User: What is the target, and what does its site look like?

Advisor: It is an enoyl-(acyl carrier protein) reductase from Actinomycetes, possibly just one domain of it. The site includes a strand near the start of the chain, a neighbouring helix and nearby loops.

User: Here is the target sequence: MRFNSVLPGPILTEVWDTVSEEDRRLSADATALRRLGAADEVASAVAFLASSDAAYITGTELVVDGGWSVKKESK

And here is the starting design, a 76-residue minibinder: SFSEGDYIEIRFRGPLVDKNGNPLKELIELARHLIKEGLGLSDRKDAYIRFTKDGVIIDIFDENNNFIKRIFIKLQ

Computed backbone of the complex, before any changes:
């Protein structure tokens, strides 16, 4: 049994239709890639971890967040 | 601290349910997208989605009803 985790960042889904354009832009700009991620980008990471190409990978936490968690400037 | 089988946990940063206790539509759509796009399921594998107080569980079975994999979306 392999057990791995995926930690998504802000993902473009229909929920963003309920927030202001300014708040959406602020969330996108908080990422190093300066955009929200797509659901299929998270799904691709999941597919990789589930595949035989990842057979030696277990116990990892794969961050898929466009650099959101590392863009936070040290203060 | 790992055991047999393949499990993928998605640590979601947000509520899993709305204020009435219903699963968020966004979470349901992400789960459906993960099944179709991320796992390569086309038309012969079954995916069952369960919403629990601890998260969303997606179980994948082959055409003979053998368990293949679990994806667990949980609140981080």
């Amino acid at each position: 049994m392999r057990f791995n985790s995926v930690l998504p960042g802000p993902i473009l889904t229909e929920v963003w239709d309920t927030v202001s354009e300014e708040d959406r832009r602020l969330s996108a700009d908080a990422t190093a890639l300066r955009r929200l991620g797509a659901a299929d980008e998270v799904a691709s990471a999941v597919a990789f971890l589930a595949s035989s190409d990842a057979a030696y990978i277990t116990g990892t936490e794969l961050v898929v967040d466009g650099g959101w968690s590392v863009k936070k400037e040290s203060k | 601290s790992f055991s047999e089988g393949d499990y993928i946990e998605i640590r979601f940063r947000g509520p899993l349910v709305d204020k009435n206790g219903n699963p968020l539509k966004e979470l349901i759509e992400l789960a459906r997208h993960l099944i179709k796009e991320g796992l390569g399921l086309s038309d012969r594998k079954d995916a069952y989605i369960r919403f629990t107080k601890d998260g969303v569980i997606i179980d994948i079975f082959d055409e003979n009803n053998n368990f293949i994999k679990r994806i667990f979306i949980k609140l981080q």

How are mutations judged?

Advisor: Each round is compared with the parent, the best design so far. All structures and binding outcomes here are computed predictions, not measurements. The starting design has no reliable placement on the target, so what its residues touch is unknown.

User: Round 1 makes F2W in a binder loop, R11L in its first strand and K25N in its helix. What happens?

Advisor: Predicted binding is about the same, so the parent stays. This variant does settle on the target: binder Trp2 rests on target Ala50, and Asn25 grazes target Glu14. Binder Leu11 lies against target Ser5 and Leu7 and forms a backbone hydrogen bond with Val6. These contacts bring no clear advantage.

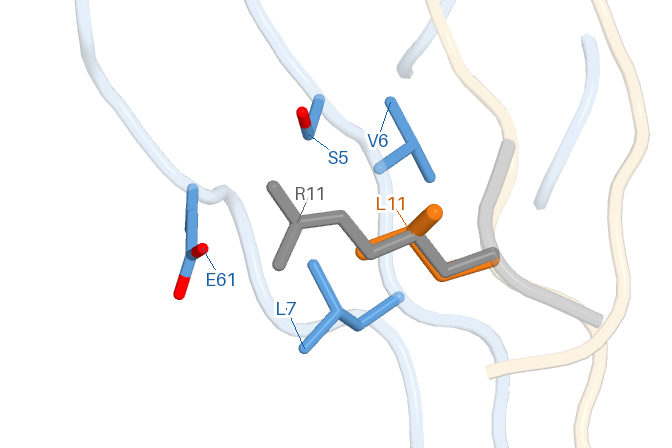
R11L is shown with target Ser5, Val6, Leu7 and Glu61, with the old side chain gray, the new one orange and target residues blue. Here and below, any dashes link polar atoms that lie close in one sampled model; only those that persist from model to model count as bonds in the text.

User: What about round 2, with Y7I and R11N in the first strand?

Advisor: The variant is predicted to bind about as well as the parent and is not kept. Trading an aromatic ring and a long positive side chain for smaller groups leaves its placement uncertain.

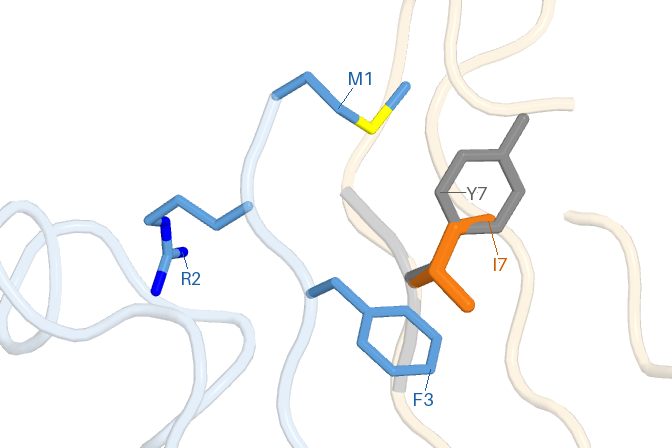
Y7I is shown with target Met1, Arg2 and Phe3.

User: Round 3 changes two acidic residues in that strand, through D6E and E9K.

Advisor: Predicted binding is weaker, and both are dropped. One lengthens an acid and the other reverses a charge, but there are no dependable contacts to explain the loss.

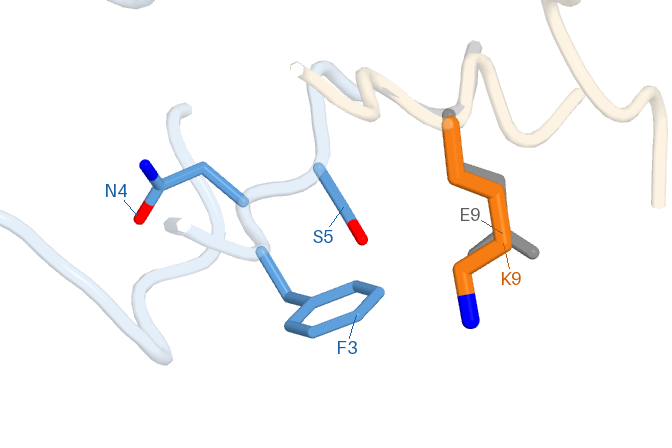
E9K appears beside target Phe3, Asn4 and Ser5.

User: Round 4 combines F2V and R13N in loops with L39I in the helix. How does it fare?

Advisor: It is expected to be a comparable binder, and the parent stays. Two smaller loop residues and a differently branched helix residue still yield no settled position on the target.

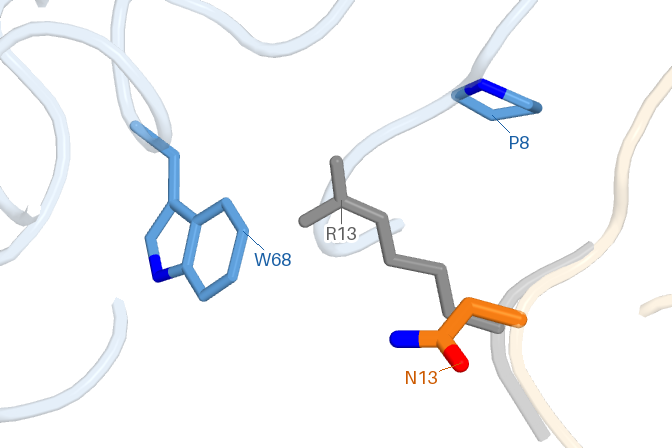
R13N is drawn with target Pro8 and Trp68.

User: And round 5, with I8V in the first strand and E37P in the helix?

Advisor: Predicted binding hardly moves, so neither is kept. Proline usually disrupts a helix, but with both designs lacking a clear placement, this says little about what an interface would tolerate.

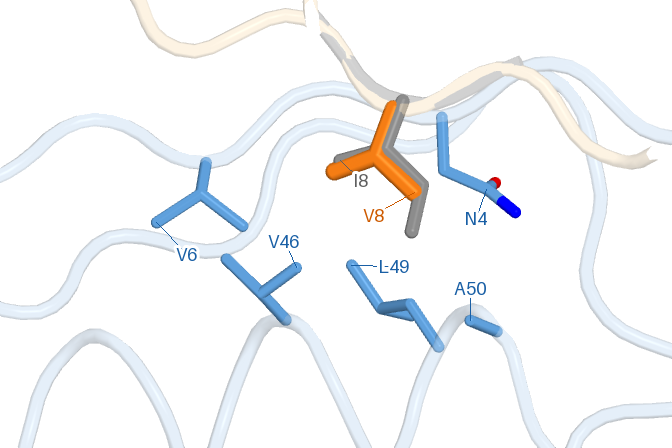
I8V is shown with target Asn4, Val6, Val46, Leu49 and Ala50.

User: Round 6 pairs E9P in the strand with L34M in the helix.

Advisor: This variant is predicted to bind worse and is discarded. Its placement is unresolved. Proline lacks the backbone NH used in strand pairing, which might matter, though its effect cannot be separated from the methionine's.

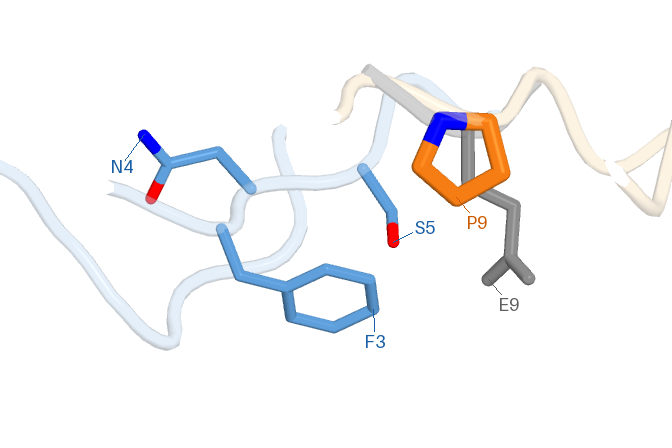
E9P is drawn alongside target Phe3, Asn4 and Ser5.

User: What comes of round 7, with I10S in the strand and E37D in the helix?

Advisor: It is expected to be a weaker binder, so the parent stays. No trustworthy contacts emerge. Serine removes hydrophobic bulk and aspartate suits helices less than glutamate does, so either could contribute.

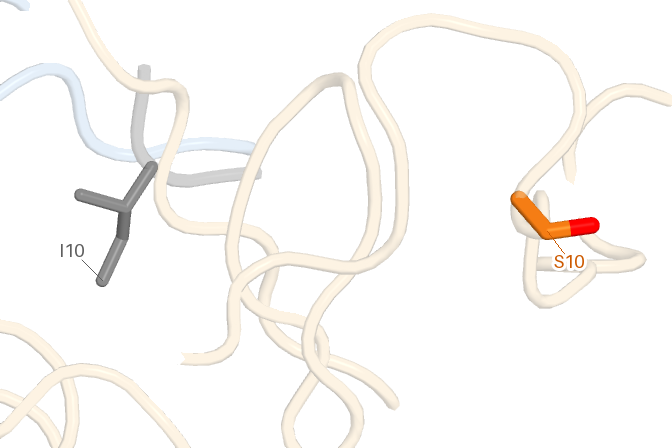
I10S is shown with the old binder laid onto the new pose and no target residue near enough to draw.

User: Round 8 brings R11G in the first strand, L30V in the helix and K69E in the fourth strand.

Advisor: Predicted binding is weaker, and none is retained. The placement remains uncertain. Flexible glycine may loosen the strand, since variants with leucine or asparagine there hold level, but the other two mutations could equally be responsible.

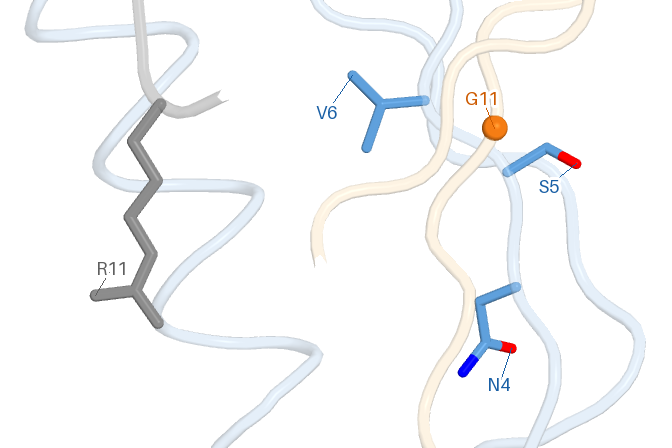
R11G is shown with target Asn4, Ser5 and Val6, with the old binder laid onto the new pose.

User: How about round 9, with S3V in the opening loop and E9T in the first strand?

Advisor: Predicted binding is essentially unchanged, and the parent stays. This variant has a defined placement, in which binder Val3 brushes target Met1 and binder Thr9 forms backbone hydrogen bonds with target Asn4 and Val6. Threonine favors strands and may suit this pairing, although such bonds need no particular side chain.

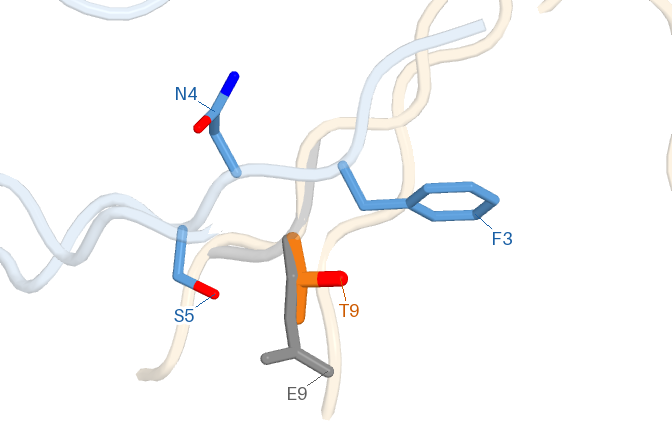
E9T appears with target Phe3, Asn4 and Ser5.

User: Round 10 makes E9D in the strand, plus E26D and E37D in the helix.

Advisor: It is predicted to bind much like the parent and is not kept. Each mutation shortens a side chain while preserving its negative charge, and no clear interface results.

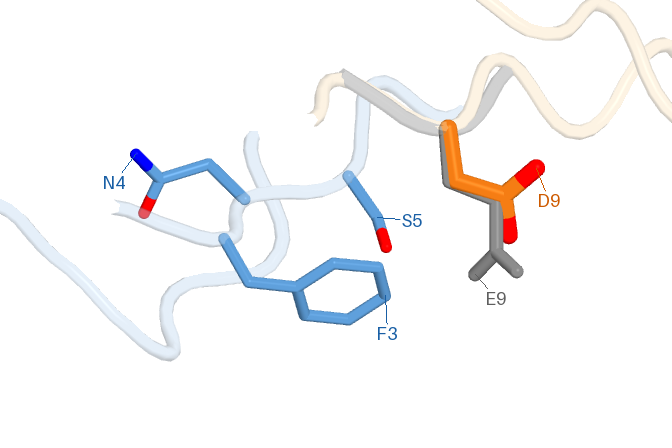
E9D is shown near target Phe3, Asn4 and Ser5.

User: Round 11 makes S3K in the opening loop, plus E37K and G38V in the helix.

Advisor: The old residues have no known contacts, as the parent is still the starting design. Predicted binding is far stronger, and this variant becomes the parent.

Binder Lys37 forms a salt bridge with target Asp40, lies against Ala43 and Ser44, and hydrogen bonds to Ser44. Binder Val38 rests on target Ala47, while Lys3 makes no lasting contact. Lysine probably complements an acid that glutamate would repel, and valine offers a nonpolar surface that glycine lacks. The contacts point to the helix pair, but no mutation is tested alone.

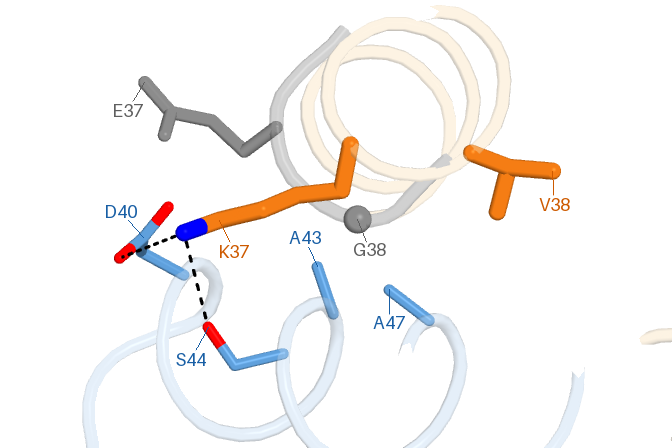
E37K and G38V are shown with target Asp40, Ala43, Ser44 and Ala47.

User: Round 12 makes I28V, L30D and K37E, all in the helix. What do those positions touch, and what follows?

Advisor: Binder Ile28 has no steady partner, Leu30 sits against target Val42, and Lys37 engages target Asp40, Ala43 and Ser44. The variant is predicted to bind far worse and is dropped. It no longer has a reliable placement. Plausibly, Glu37 repels target Asp40 while Asp30 puts a charge against a nonpolar patch, though their shares are unknown.

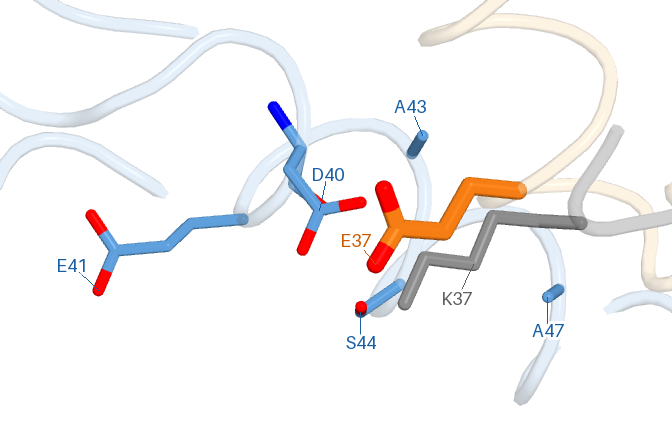
K37E is shown with target Asp40, Glu41, Ala43, Ser44 and Ala47, with the variant laid onto the parent's pose.

User: Round 13 pairs Y7R in the first strand with K69L in the fourth.

Advisor: Binder Tyr7 pairs its backbone with target Arg2 and Asn4 and leans on Phe3. Binder Lys69 touches target Ala50 and hydrogen bonds to its backbone, but lies near the similarly positive target Arg2. The variant is expected to be a much stronger binder and becomes the parent.

Arg7 keeps the tyrosine's contacts, and Leu69 only skims target Ala50. Binder Asp6 gains a hydrogen bond to the backbone of target Arg2, and binder Arg44 gains one to that of target Ala50. Hydrogen bonds from binder Glu9 to target Ser5 and from binder Glu29 to the target Glu14 backbone disappear. Relief of repulsion near Arg2 is a likely reason for the gain, but Y7R may contribute too.

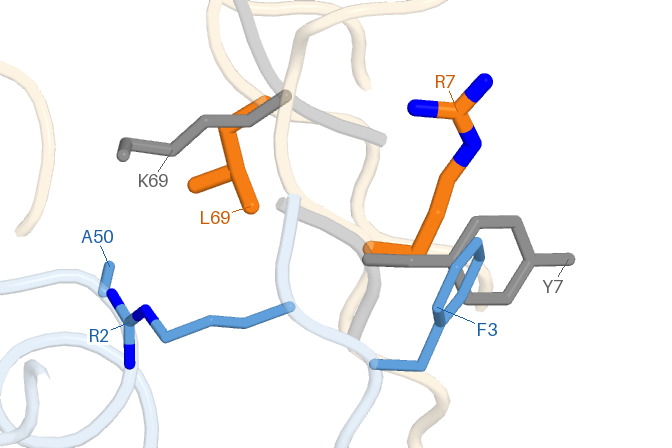
Y7R and K69L are drawn with target Arg2, Phe3 and Ala50.

User: What about the loop mutations E4Y and L41W in round 14?

Advisor: Binder Glu4 grazes target Met1, and Leu41 nestles against target Ala47, Ala50 and Ser51. Predicted binding is weaker, so the parent stays. Tyr4 also just grazes Met1, while Trp41 retains only Ala50. Binder Leu69 now rests on that alanine, but Arg44 loses its hydrogen bond there. Tryptophan may be too bulky for the space leucine fills.

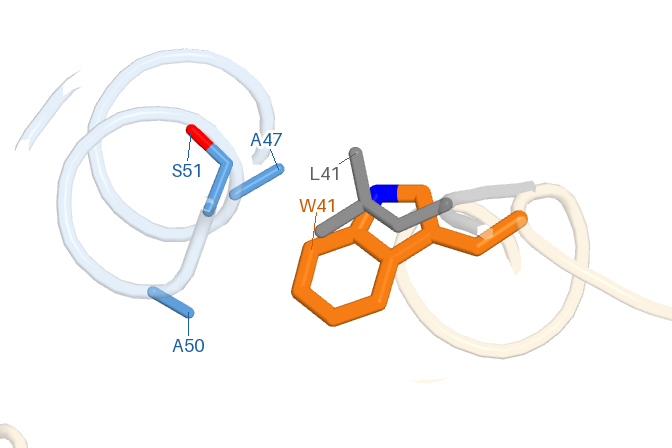
L41W appears with target Ala47, Ala50 and Ser51.

User: Round 15 makes D6L and F12Y in the first strand.

Advisor: Binder Asp6 lies against target Arg2, forming a salt bridge and a hydrogen bond to its backbone. Binder Phe12 rests on target Pro8. The variant is predicted to bind worse and is not kept.

Leu6 touches target Arg2 and Ala50 without the polar bonds, and Tyr12 has no stable contact. Binder Arg7 gains target Met1 and Glu29 regains its bond to target Glu14, but binder Glu26 loses target Val15, and Leu41 loses target Ala50 and Ser51. Losing the charge pair, the proline contact or both probably outweighs the additions.

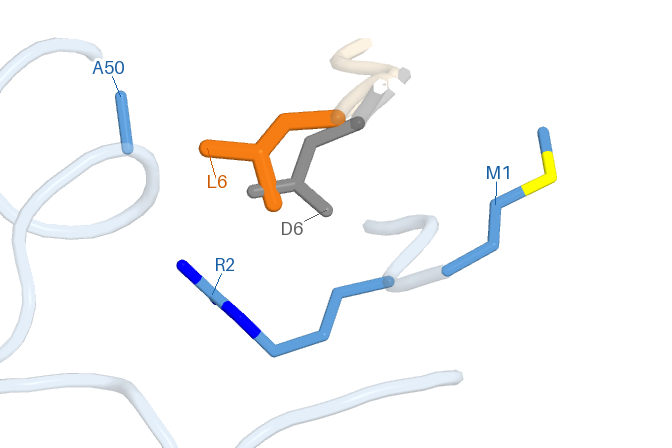
D6L is shown with target Met1, Arg2 and Ala50.

User: And round 16, with I10R in the strand and H33N in the helix?

Advisor: Binder Ile10 contacts target Pro8 and Val46, while His33 lies on target Ala39 and Asp40. Predicted binding is far weaker, and both mutations are dropped.

Neither new residue holds a steady contact, and the binder shifts. Its Phe67 meets target Met1, its Ile68 and Leu69 engage target Arg2, and its Asp6 loses Arg2 entirely. A long, charged arginine probably fits poorly in the nonpolar spot, although the smaller Asn33 may also cost packing.

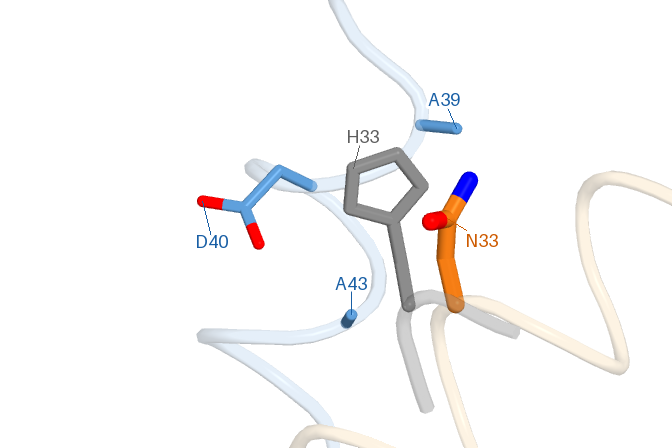
H33N is drawn with target Ala39, Asp40 and Ala43.

User: Round 17 makes E4K and R13T, both in loops.

Advisor: Binder Glu4 brushes target Met1, and Arg13 lies against target Trp68. This is expected to be a weaker binder, so the parent stays. Lys4 still only brushes Met1, while Thr13 hydrogen bonds to the backbone of target Pro8. Binder Leu69 gains packing on target Ala50, but Glu26 loses target Thr13, and Leu41 loses target Ala50 and Ser51. Threonine may be too short to reach the tryptophan ring, though E4K cannot be excluded.

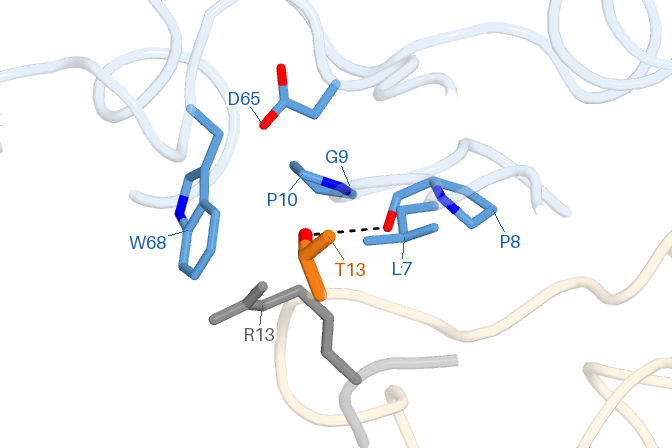
R13T is shown with target Leu7, Pro8, Gly9, Pro10, Asp65 and Trp68.

User: Which design is best overall?

Advisor: The round 13 design, carrying S3K, Y7R, E37K, G38V and K69L, is predicted to bind far better than the start and has a confidently modelled interface. Its sequence is: SFKEGDRIEIRFRGPLVDKNGNPLKELIELARHLIKKVLGLSDRKDAYIRFTKDGVIIDIFDENNNFILRIFIKLQ

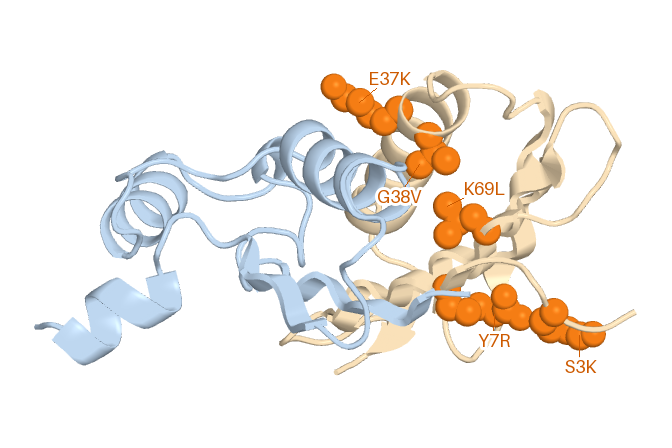
The whole complex is shown with the target pale blue, the binder pale orange and side chains that differ from the start as orange spheres.

User: What does this target want from a binder?

Advisor: The predictions favor a binder strand paired with the target's, joining the backbones of binder Arg7, Glu9 and Arg11 to target Arg2, Asn4 and Val6. Beside it, they favor nonpolar side chains: binder Ile8, Ile10, Leu30, Leu34, Val38, Leu41 and Ile71 cover the target helix from Ala39 to Ala50, and binder Phe12 covers target Pro8. Binder His33 adds packing on target Ala39 and Asp40, and the long Arg13 reaches target Trp68.

They also favor matched charges: binder Lys37 by target Asp40, binder Arg11 by target Glu61, and an acidic Asp6 with an uncharged position 69 near target Arg2.

They disfavor acids at binder positions 30 and 37, arginine at 10, a bulky ring at 41, and giving up the contacts at 6, 12, 13 and 33. Because every round combines mutations, each single-position preference remains an inference.